# Designing an antibody Fv against a Lactobacillus cysteine desulfurase

Target, from an unclassified Lactobacillus and possibly a single domain: MLKEVNTIKGDDKSYRVNKNIKRYSLTDVGFAKTKRGNFVMQRSLDPMDPYTAKKKLKIAIDGDLKLLDMSTTDASGLRAIDIFKNTGDKEAIEQYHFLINNLLDREILEIDE

Starting design: VH: QVQLQESGAELVRPGASVKLSCKASGYTITDYDMNWVKQRPGQGLEWIGNIDNEHGKINYNQKFKDKATLTVDKSSNTAYIQLSSPTSEDSAVYYCTRPSVKYTYWGQGTTLTVSA VL: DIQLTQSPALMSASPGEKVTMTCSASSSIRSVYWYQQKPRSSPKPWIYLTSNLVSGVPARFSGSGSGTSYSLTISSMEAEDAATYYCQQKRSTSSTFGGGTKLELK

Predicted structure:
């Protein structure tokens, strides 16, 4: 659900759209514009085999660049999962942080303090 | 094809305000910010500032806040830098650049010479 | 403001030598961008987001680093690599270039 502040299942950090966000940065980092004018990006959390990824990161930003939706999902992209649960999927968690840090660096997201 | 075509070399006297242009082609200028960069002969690169061509917000390097004025003309797809009260310290090549994550396009540079 | 210090300011290398130059930030940053500039030319994008080569850049180039310490490496010097290299940190509200490293062919 698109909200001002969003947190993926099991994470202790929350994010919001960066106050300095630029529309062109979204397409530069791989967001695709939807028919409704929103921006959506989906990425594999399996760095070794992105074509058969069992876990994915989905991020949506509304067309006015104010609202954010985030989830980590199974291979279908439809069911939210907790990548931190139990022993945690260390490779997926590292890939998640890598992708988030890229979005922070490009001023697309910011940490909600 | 994205191109940034800057105006030709300028020779001005000290104190004579000057305005340099950067015409964008291959894209609509309001889709991207524009940066300006100064390079004096034999010296490094200095960031002057950023103009958000969509919303008009400008962020200056504090060093250039009272020297440079960044503007955009959306109808001509052209960005400008105006330099007030030029001195010999303003003699340099001025570049316009279009920032992006993967590739920053650079204009060819405009040489400004300020002479007595 | 973030300051970037490039070291060395001037260096030379013979063909085949490994070259490493550094870019140090006054406080932690997330990434740097590298540019190659030859005389009478505008700077050319070379490496983006610390380690990604711009299309057309030879594979002998690499970039690495994190926090306050970043580097550009040429695994085997070629004559065409003689140029000045600049690092940059980019923010929409503020940006900084390093002072440059001039690499000469020995």
């Amino acid at each position: 659900m698109l909200k001002e502040v969003n947190t993926i299942k099991g994470d202790d950090k929350s994010y919001r759209v960066n106050k300095n966000i630029k529309r062109y940065s979204l397409t530069d980092v791989g967001f695709a514009k939807t028919k409704r004018g929103n921006f959506v990006m989906q990425r594999s959390l399996d760095p070794m085999d992105p074509y058969t990824a069992k876990k994915k990161l989905k991020i949506a930003i509304d067309g006015d660049l104010k609202l954010l939706d985030m989830s980590t999902t199974d291979a279908s992209g439809l069911r939210a999962i907790d990548i931190f649960k139990n022993t945690g999927d260390k490779e997926a968690i590292e890939q998640y942080h890598f992708l988030i840090n890229n979005l922070l660096d490009r001023e697309i997201l910011e940490i909600d303090e | 094809q994205v191109q940034l075509q800057e105006s030709g070399a300028e020779l001005v006297r000290p104190g004579a305000s000057v305005k340099l242009s950067c015409k964008a082609s291959g894209y609509t200028i309001t889709d991207y910010d524009m940066n300006w960069v100064k390079q004096r002969p034999g010296q490094g690169l200095e960031w002057i500032g950023n103009i958000d061509n969509e919303h008009g917000k400008i962020n200056y390097n504090q060093k250039f806040k009272d020297k440079a004025t960044l503007t955009v003309d959306k109808s001509s797809n052209t960005a400008y830098i105006q330099l007030s009260s030029p001195t010999s310290e303003d003699s340099a090549v001025y570049y316009c650049t279009r920032p992006s994550v993967k590739y920053t396009y650079w204009g060819q540079g405009t040489t400004l010479t300020v002479s007595a | 403001d973030i300051q970037l210090t490039q070291s060395p300011a001037l260096m030379s290398a013979s063909p085949g030598e490994k070259v490493t130059m550094t870019c140090s930030a006054s406080s932690s940053i997330r990434s740097v961008y590298w540019y190659q500039q030859k005389p009478r030319s505008s700077p050319k994008p070379w490496i983006y987001l610390t380690s990604n080569l711009v299309s057309g850049v030879p594979a002998r180039f690499s970039g690495s680093g994190s926090g306050t310490s970043y580097s550009l490496t040429i695994s085997s010097m070629e004559a065409e690599d003689a140029a000045t290299y600049y690092c940059q940190q980019k923010r929409s509200t503020s940006s900084t270039f390093g002072g440059g490293t001039k690499l000469e062919l020995k």

Numbering runs sequentially along each chain. Binder residues are labeled VH or VL, and all others belong to the target. The structures and effects described came from structure prediction and may not reflect real binding.

The site combined charged and aromatic residues. Initially, VH engaged Lys22 in a loop and Tyr24 and Asp28 in a helix. VL faced helical Leu104 and Asp105 and the following loop at Glu107. Both chains reached Arg106. Each step was compared with the working design, the best up to that point.

## 1. VH 32 and 52, VL 31

The modeled complex suggested that proline in place of VH Tyr32, arginine in place of VH Asp52 and tyrosine in place of VL Ser31 greatly loosened binding. No reliable pose emerged. The original residues had, respectively, packed against Tyr24, formed a salt bridge with Lys22 and hydrogen-bonded to Asp105. Reversing the charge beside Lys22 was a plausible cause, though untested alone.

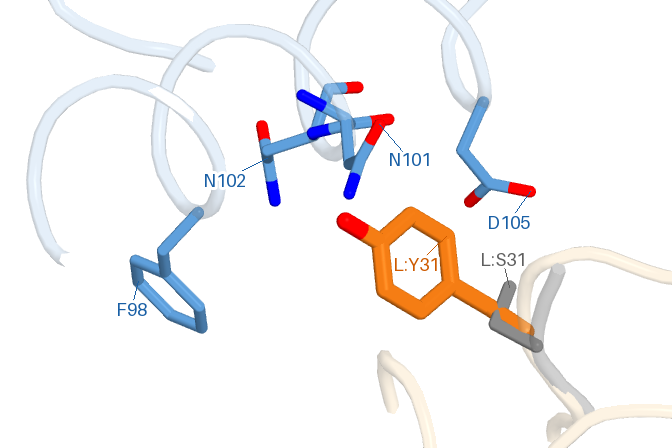
Tyrosine in place of VL Ser31, overlaid on the earlier pose near Asn101, Asn102 and Asp105, with the old side chain gray, the new orange and target residues blue. The close-ups each come from a single predicted structure, whose polar contacts are dashed; the description keeps to bonds found in a majority of the models.

## 2. VH 55 and 101, VL 92

Arginine in place of VH His55, proline in place of VH Val101 and glycine in place of VL Ser92 were together a predicted improvement, and all were kept. Proline, which has no backbone NH, lost valine's hydrogen bond to Asp28 and packed against Tyr24, Ser25 and Arg106. Glycine retained only the backbone hydrogen bond to Glu107. Arginine sat near the like-charged Arg23, where histidine had made no stable contact.

Elsewhere, VL Arg30 gained a salt bridge with Asp105 as VL Ser31 lost its hydrogen bond there. The new pairing may have helped, but no substitution could be credited individually.

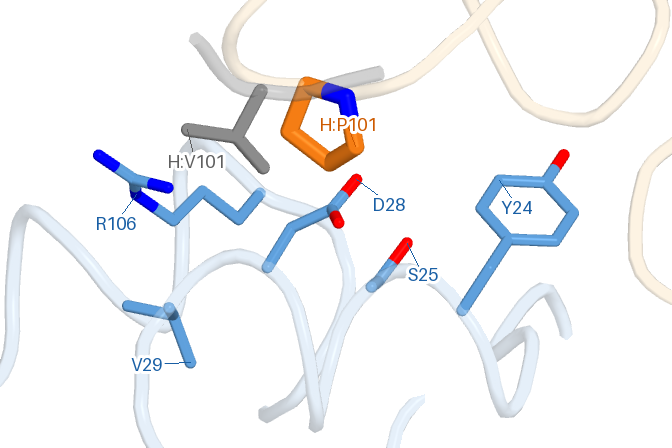
Proline in place of VH Val101, with Tyr24, Ser25, Asp28, Val29 and Arg106.

## 3. VL 93

Tyrosine in place of VL Thr93 was predicted to weaken binding sharply. Threonine, in CDR-L3, had only grazed Lys22, yet the variant could not be docked with confidence. The position probably lacked room for an aromatic ring.

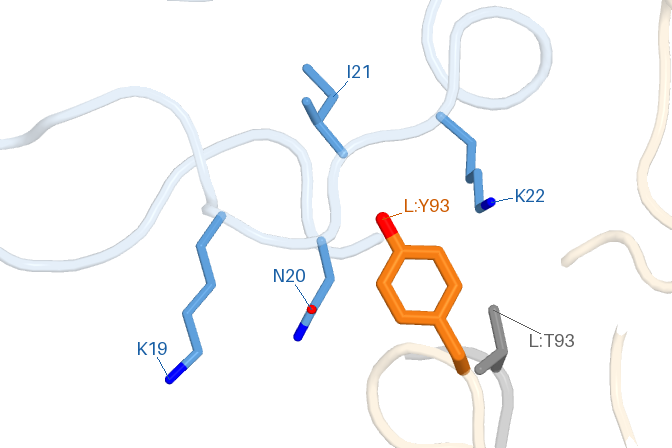
Tyrosine in place of VL Thr93, beside Lys19, Asn20, Ile21 and Lys22.

## 4. VH 54 and 100, VL 49

Taken together, lysine in place of VH Glu54, asparagine in place of VH Ser100 and arginine in place of VL Leu49 appeared in the model to disfavor binding strongly. The pose became uncertain. Glutamate had brushed Arg23, serine had packed against Tyr24, and leucine against Asp105 and Arg106. Adding positive charges near two target arginines may have caused repulsion.

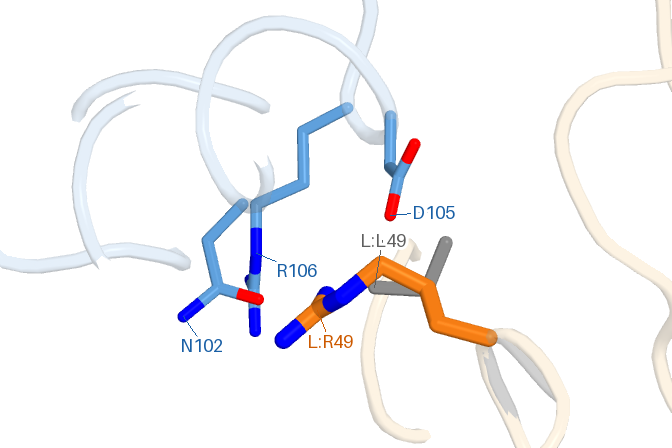
Arginine in place of VL Leu49, overlaid on the earlier pose near Asn102, Asp105 and Arg106.

## 5. VH 100

With glycine in place of VH Ser100, predicted affinity increased, and the substitution was kept. Serine had packed against Tyr24, whereas glycine merely skimmed Asp28. VH Pro99 took over from VH Pro101 in packing against Tyr24, and VH Asp33 gained packing against Lys22. Removing the side chain may have let CDR-H3 settle more closely onto the target.

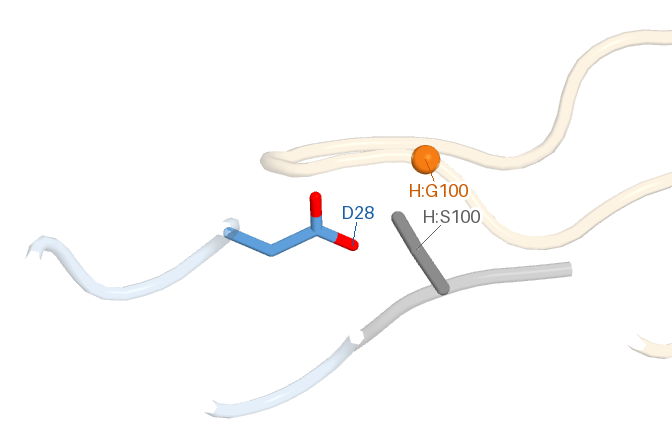
Glycine in place of VH Ser100 near Asp28, with the old binder overlaid on the new pose.

## 6. VL 30, 49 and 92

The model suggested that aspartate in place of VL Arg30, tyrosine in place of VL Leu49 and aspartate in place of VL Gly92 loosened binding considerably. It found no dependable pose. Arginine had paired with Asp105, leucine had rested against Asp105 and Arg106, and glycine had hydrogen-bonded to Glu107. Both new carboxylates were introduced beside acidic target residues, a likely mismatch.

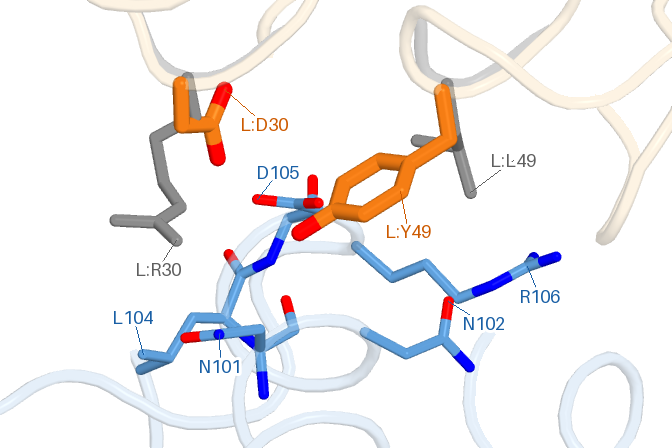
Tyrosine in place of VL Leu49 and aspartate in place of VL Arg30, overlaid on the earlier pose near Leu104, Asp105 and Arg106.

## 7. VH 32

Tryptophan in place of VH Tyr32 was a large predicted setback. This CDR-H1 tyrosine had packed against Tyr24 and Asp28 and hydrogen-bonded to the latter. Tryptophan yielded no credible pose, suggesting that aromatic character alone was insufficient: ring size and the hydroxyl probably mattered.

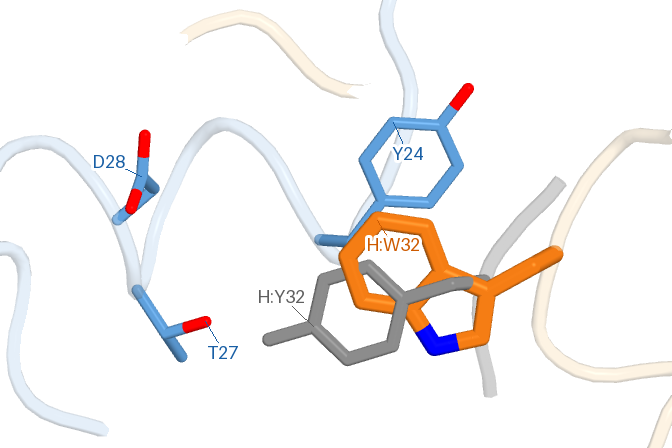
Tryptophan in place of VH Tyr32, with Tyr24, Thr27 and Asp28.

## 8. VH 33 and 55, VL 30

Phenylalanine in place of both VH Asp33 and VH Arg55, with tyrosine in place of VL Arg30, greatly weakened predicted binding. The complex could not be placed reliably. VH Asp33 had paired with Lys22 and hydrogen-bonded to Tyr24, VH Arg55 had bonded to the Ile21 backbone, and VL Arg30 had paired with Asp105. Neutral rings could not reproduce either salt bridge, which may explain the loss.

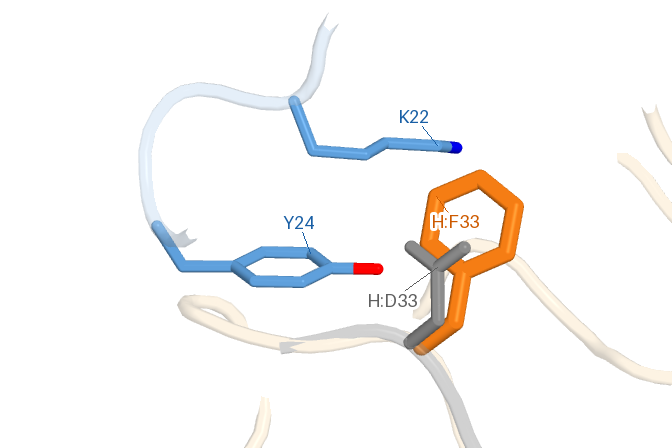
Phenylalanine in place of VH Asp33, overlaid on the earlier pose near Lys22 and Tyr24.

## 9. VH 99, VL 30 and 31

As a set, tryptophan in place of VH Pro99, lysine in place of VL Arg30 and glycine in place of VL Ser31 appeared highly unfavorable to modeled binding. No convincing pose remained. Lysine preserved the charge facing Asp105, and serine had no lasting contact to lose. Crowding at Tyr24, where proline had packed, was therefore one possible cause.

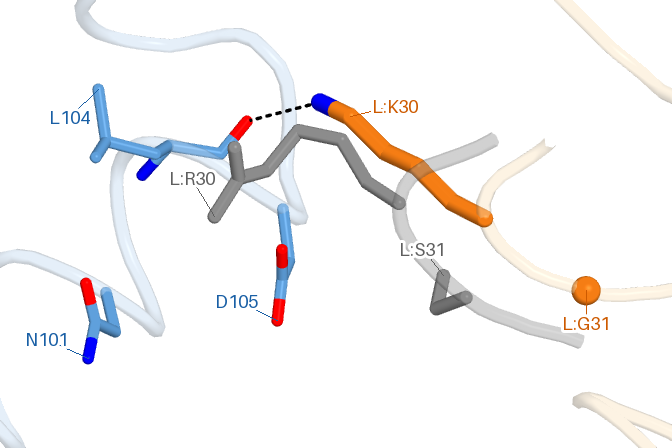
Lysine in place of VL Arg30 and glycine in place of VL Ser31, with Asn101, Leu104 and Asp105.

## 10. VH 103 and 104, VL 91

With lysine in place of VH Tyr103, serine in place of VH Thr104 and lysine in place of VL Arg91, computed affinity rose, and all were carried forward. Neither VH position held a stable target contact before or after, and lysine, like arginine, only brushed Glu107. The contacts did not explain the gain.

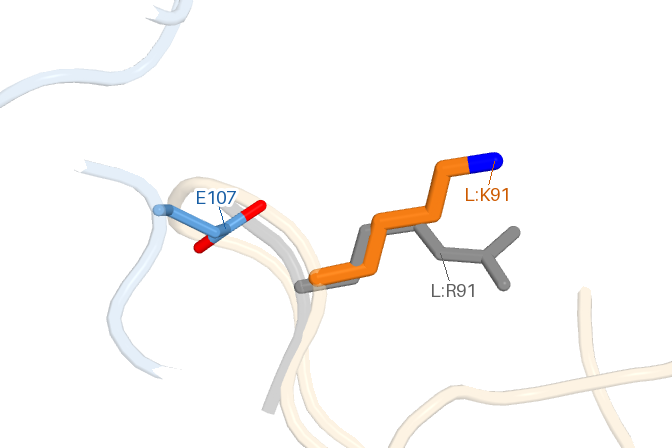
Lysine in place of VL Arg91, near Glu107.

## 11. VH 32 and 99, VL 91

The modeled complex suggested that phenylalanine in place of VH Tyr32, arginine in place of VH Pro99 and proline in place of VL Lys91 loosened binding substantially. The pose shifted. Phenylalanine still packed against Tyr24 but, lacking a hydroxyl, lost the hydrogen bond to Asp28. Arginine lay against the like-charged Arg106 instead of Tyr24, and proline grazed Asp105 instead of Glu107. VL Arg30 also lost its salt bridge. New contacts to Arg106 and Asn102 apparently failed to compensate.

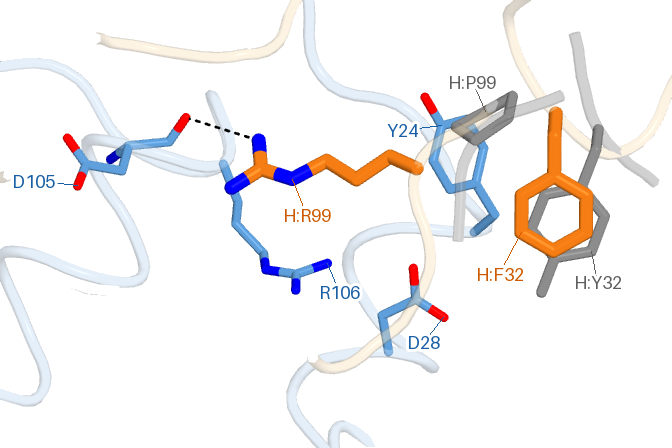
Phenylalanine in place of VH Tyr32 and arginine in place of VH Pro99, with Tyr24, Asp28, Asp105 and Arg106.

## 12. VH 102

Arginine in place of VH Lys102 was predicted to be a wash, so lysine stayed. The exchange preserved charge, and neither side chain engaged the target consistently.

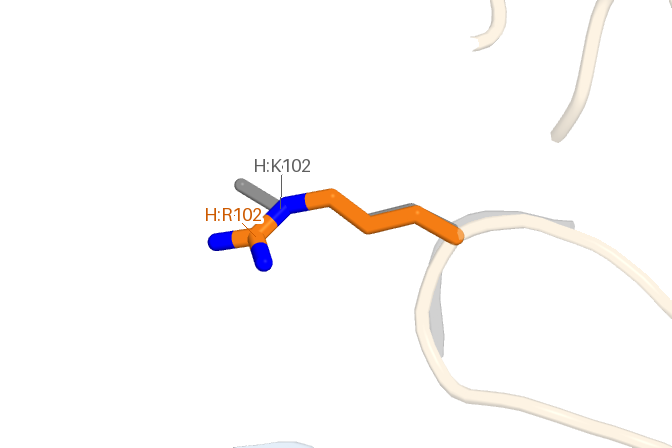
Arginine in place of VH Lys102, with no target residue close enough to draw.

## 13. VH 100, VL 49 and 93

Aspartate in place of VH Gly100, phenylalanine in place of VL Leu49 and isoleucine in place of VL Thr93 were expected to weaken binding severely. The model gave no trustworthy pose. Glycine had lain near Asp28, leucine against Asp105 and Arg106, and threonine at the edge of Lys22. Each replacement added bulk, and aspartate may also have repelled Asp28.

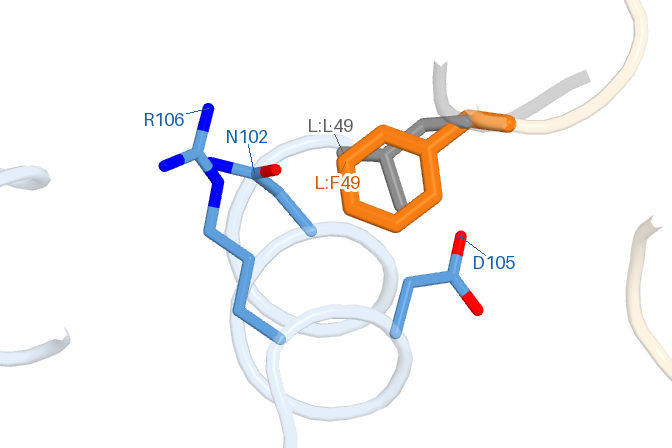
Phenylalanine in place of VL Leu49, with Asn102, Asp105 and Arg106.

## 14. VL 30

Taken on its own, threonine in place of VL Arg30 appeared to disfavor predicted binding. The CDR-L1 arginine had packed against Leu104 and Asp105 and formed a salt bridge with the latter. Short, neutral threonine scarcely reached Asp105, suggesting that length and positive charge both served this position.

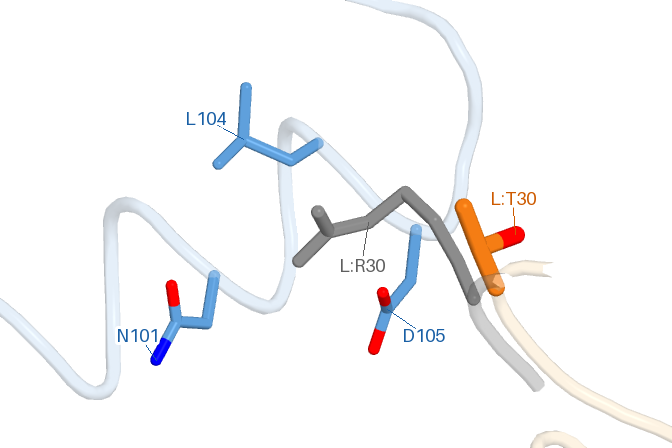
Threonine in place of VL Arg30, with Asn101, Leu104 and Asp105.

## 15. VH 33, 52 and 55

With isoleucine in place of VH Asp33, glycine in place of VH Asp52 and leucine in place of VH Arg55, predicted affinity fell steeply. Both salt bridges to Lys22 disappeared, and the binder adopted a different pose. Isoleucine packed against Asp28 and Arg106, glycine brushed Asp28, and leucine had no stable partner. Removing arginine's charge near Lys22 and Arg23 did not rescue the set, suggesting that the aspartates had anchored the orientation.

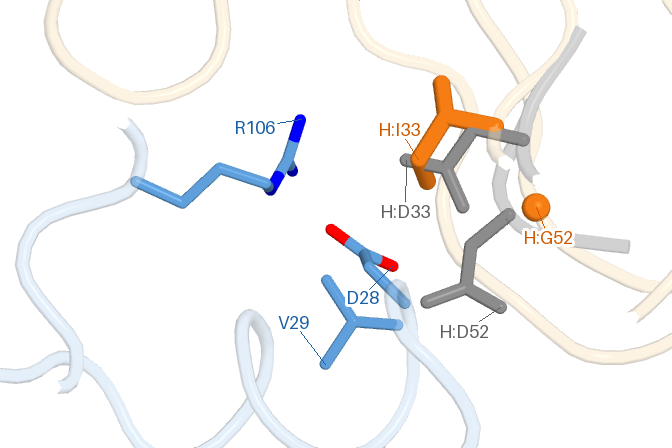
Isoleucine in place of VH Asp33 and glycine in place of VH Asp52 near Asp28, Val29 and Arg106, with the old binder overlaid on the new pose.

## 16. VH 31 and 33, VL 30

The model suggested that valine in place of VH Asp31, glutamate in place of VH Asp33 and tryptophan in place of VL Arg30 greatly loosened binding. No pose was well supported. VH Asp31 had only grazed Tyr24. Glutamate kept the charge facing Lys22 but may have been too long, while tryptophan could not form a salt bridge with Asp105.

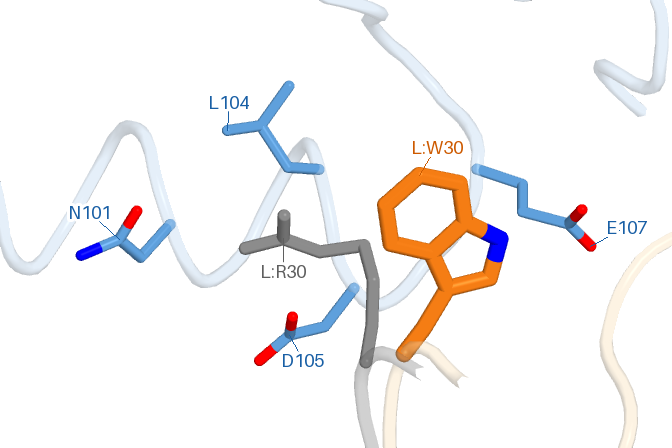
Tryptophan in place of VL Arg30, overlaid on the earlier pose near Leu104, Asp105 and Glu107.

## What the predictions favored

The best design came from step 10. It carried VH Arg55, Gly100, Pro101, Lys103 and Ser104, with VL Lys91 and Gly92. Its interface was modeled with confidence, and it was predicted to bind far better than the starting design.

Final design: VH: QVQLQESGAELVRPGASVKLSCKASGYTITDYDMNWVKQRPGQGLEWIGNIDNERGKINYNQKFKDKATLTVDKSSNTAYIQLSSPTSEDSAVYYCTRPGPKKSYWGQGTTLTVSA VL: DIQLTQSPALMSASPGEKVTMTCSASSSIRSVYWYQQKPRSSPKPWIYLTSNLVSGVPARFSGSGSGTSYSLTISSMEAEDAATYYCQQKKGTSSTFGGGTKLELK

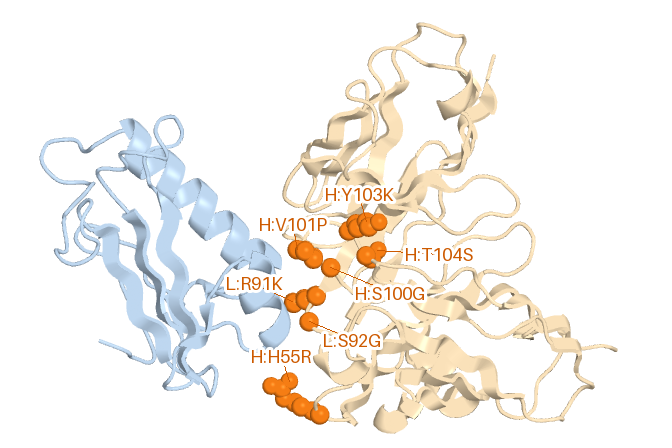
The whole final complex, with the target pale blue, the binder pale orange and side chains that differ from the start as orange spheres.

The predictions favored complementary charges on both chains. VH Asp33 and VH Asp52 paired with Lys22, VH Glu54 with Arg23, and the long, basic VL Arg30 with Asp105. Between them, VH Tyr32 supplied a ring for Tyr24 and a hydroxyl for Asp28.

Compact residues suited the remaining contacts. Glycine was preferred at VH 100, with VH Pro99 against Tyr24 and VH Pro101 against Asp28, its backbone bonded to Arg106. Aliphatic VL Leu49 rested on Asp105 and Arg106, and VL Gly92 reached Glu107 through its backbone.

The clearest substitutions to avoid, each tested alone, were tryptophan at VH 32, tyrosine at VL 93 and threonine at VL 30. Combined substitutions also argued, less directly, against removing the acids facing Lys22, placing acids near Asp28, Asp105 or Glu107, and enlarging VH 99, VH 100 or VL 49.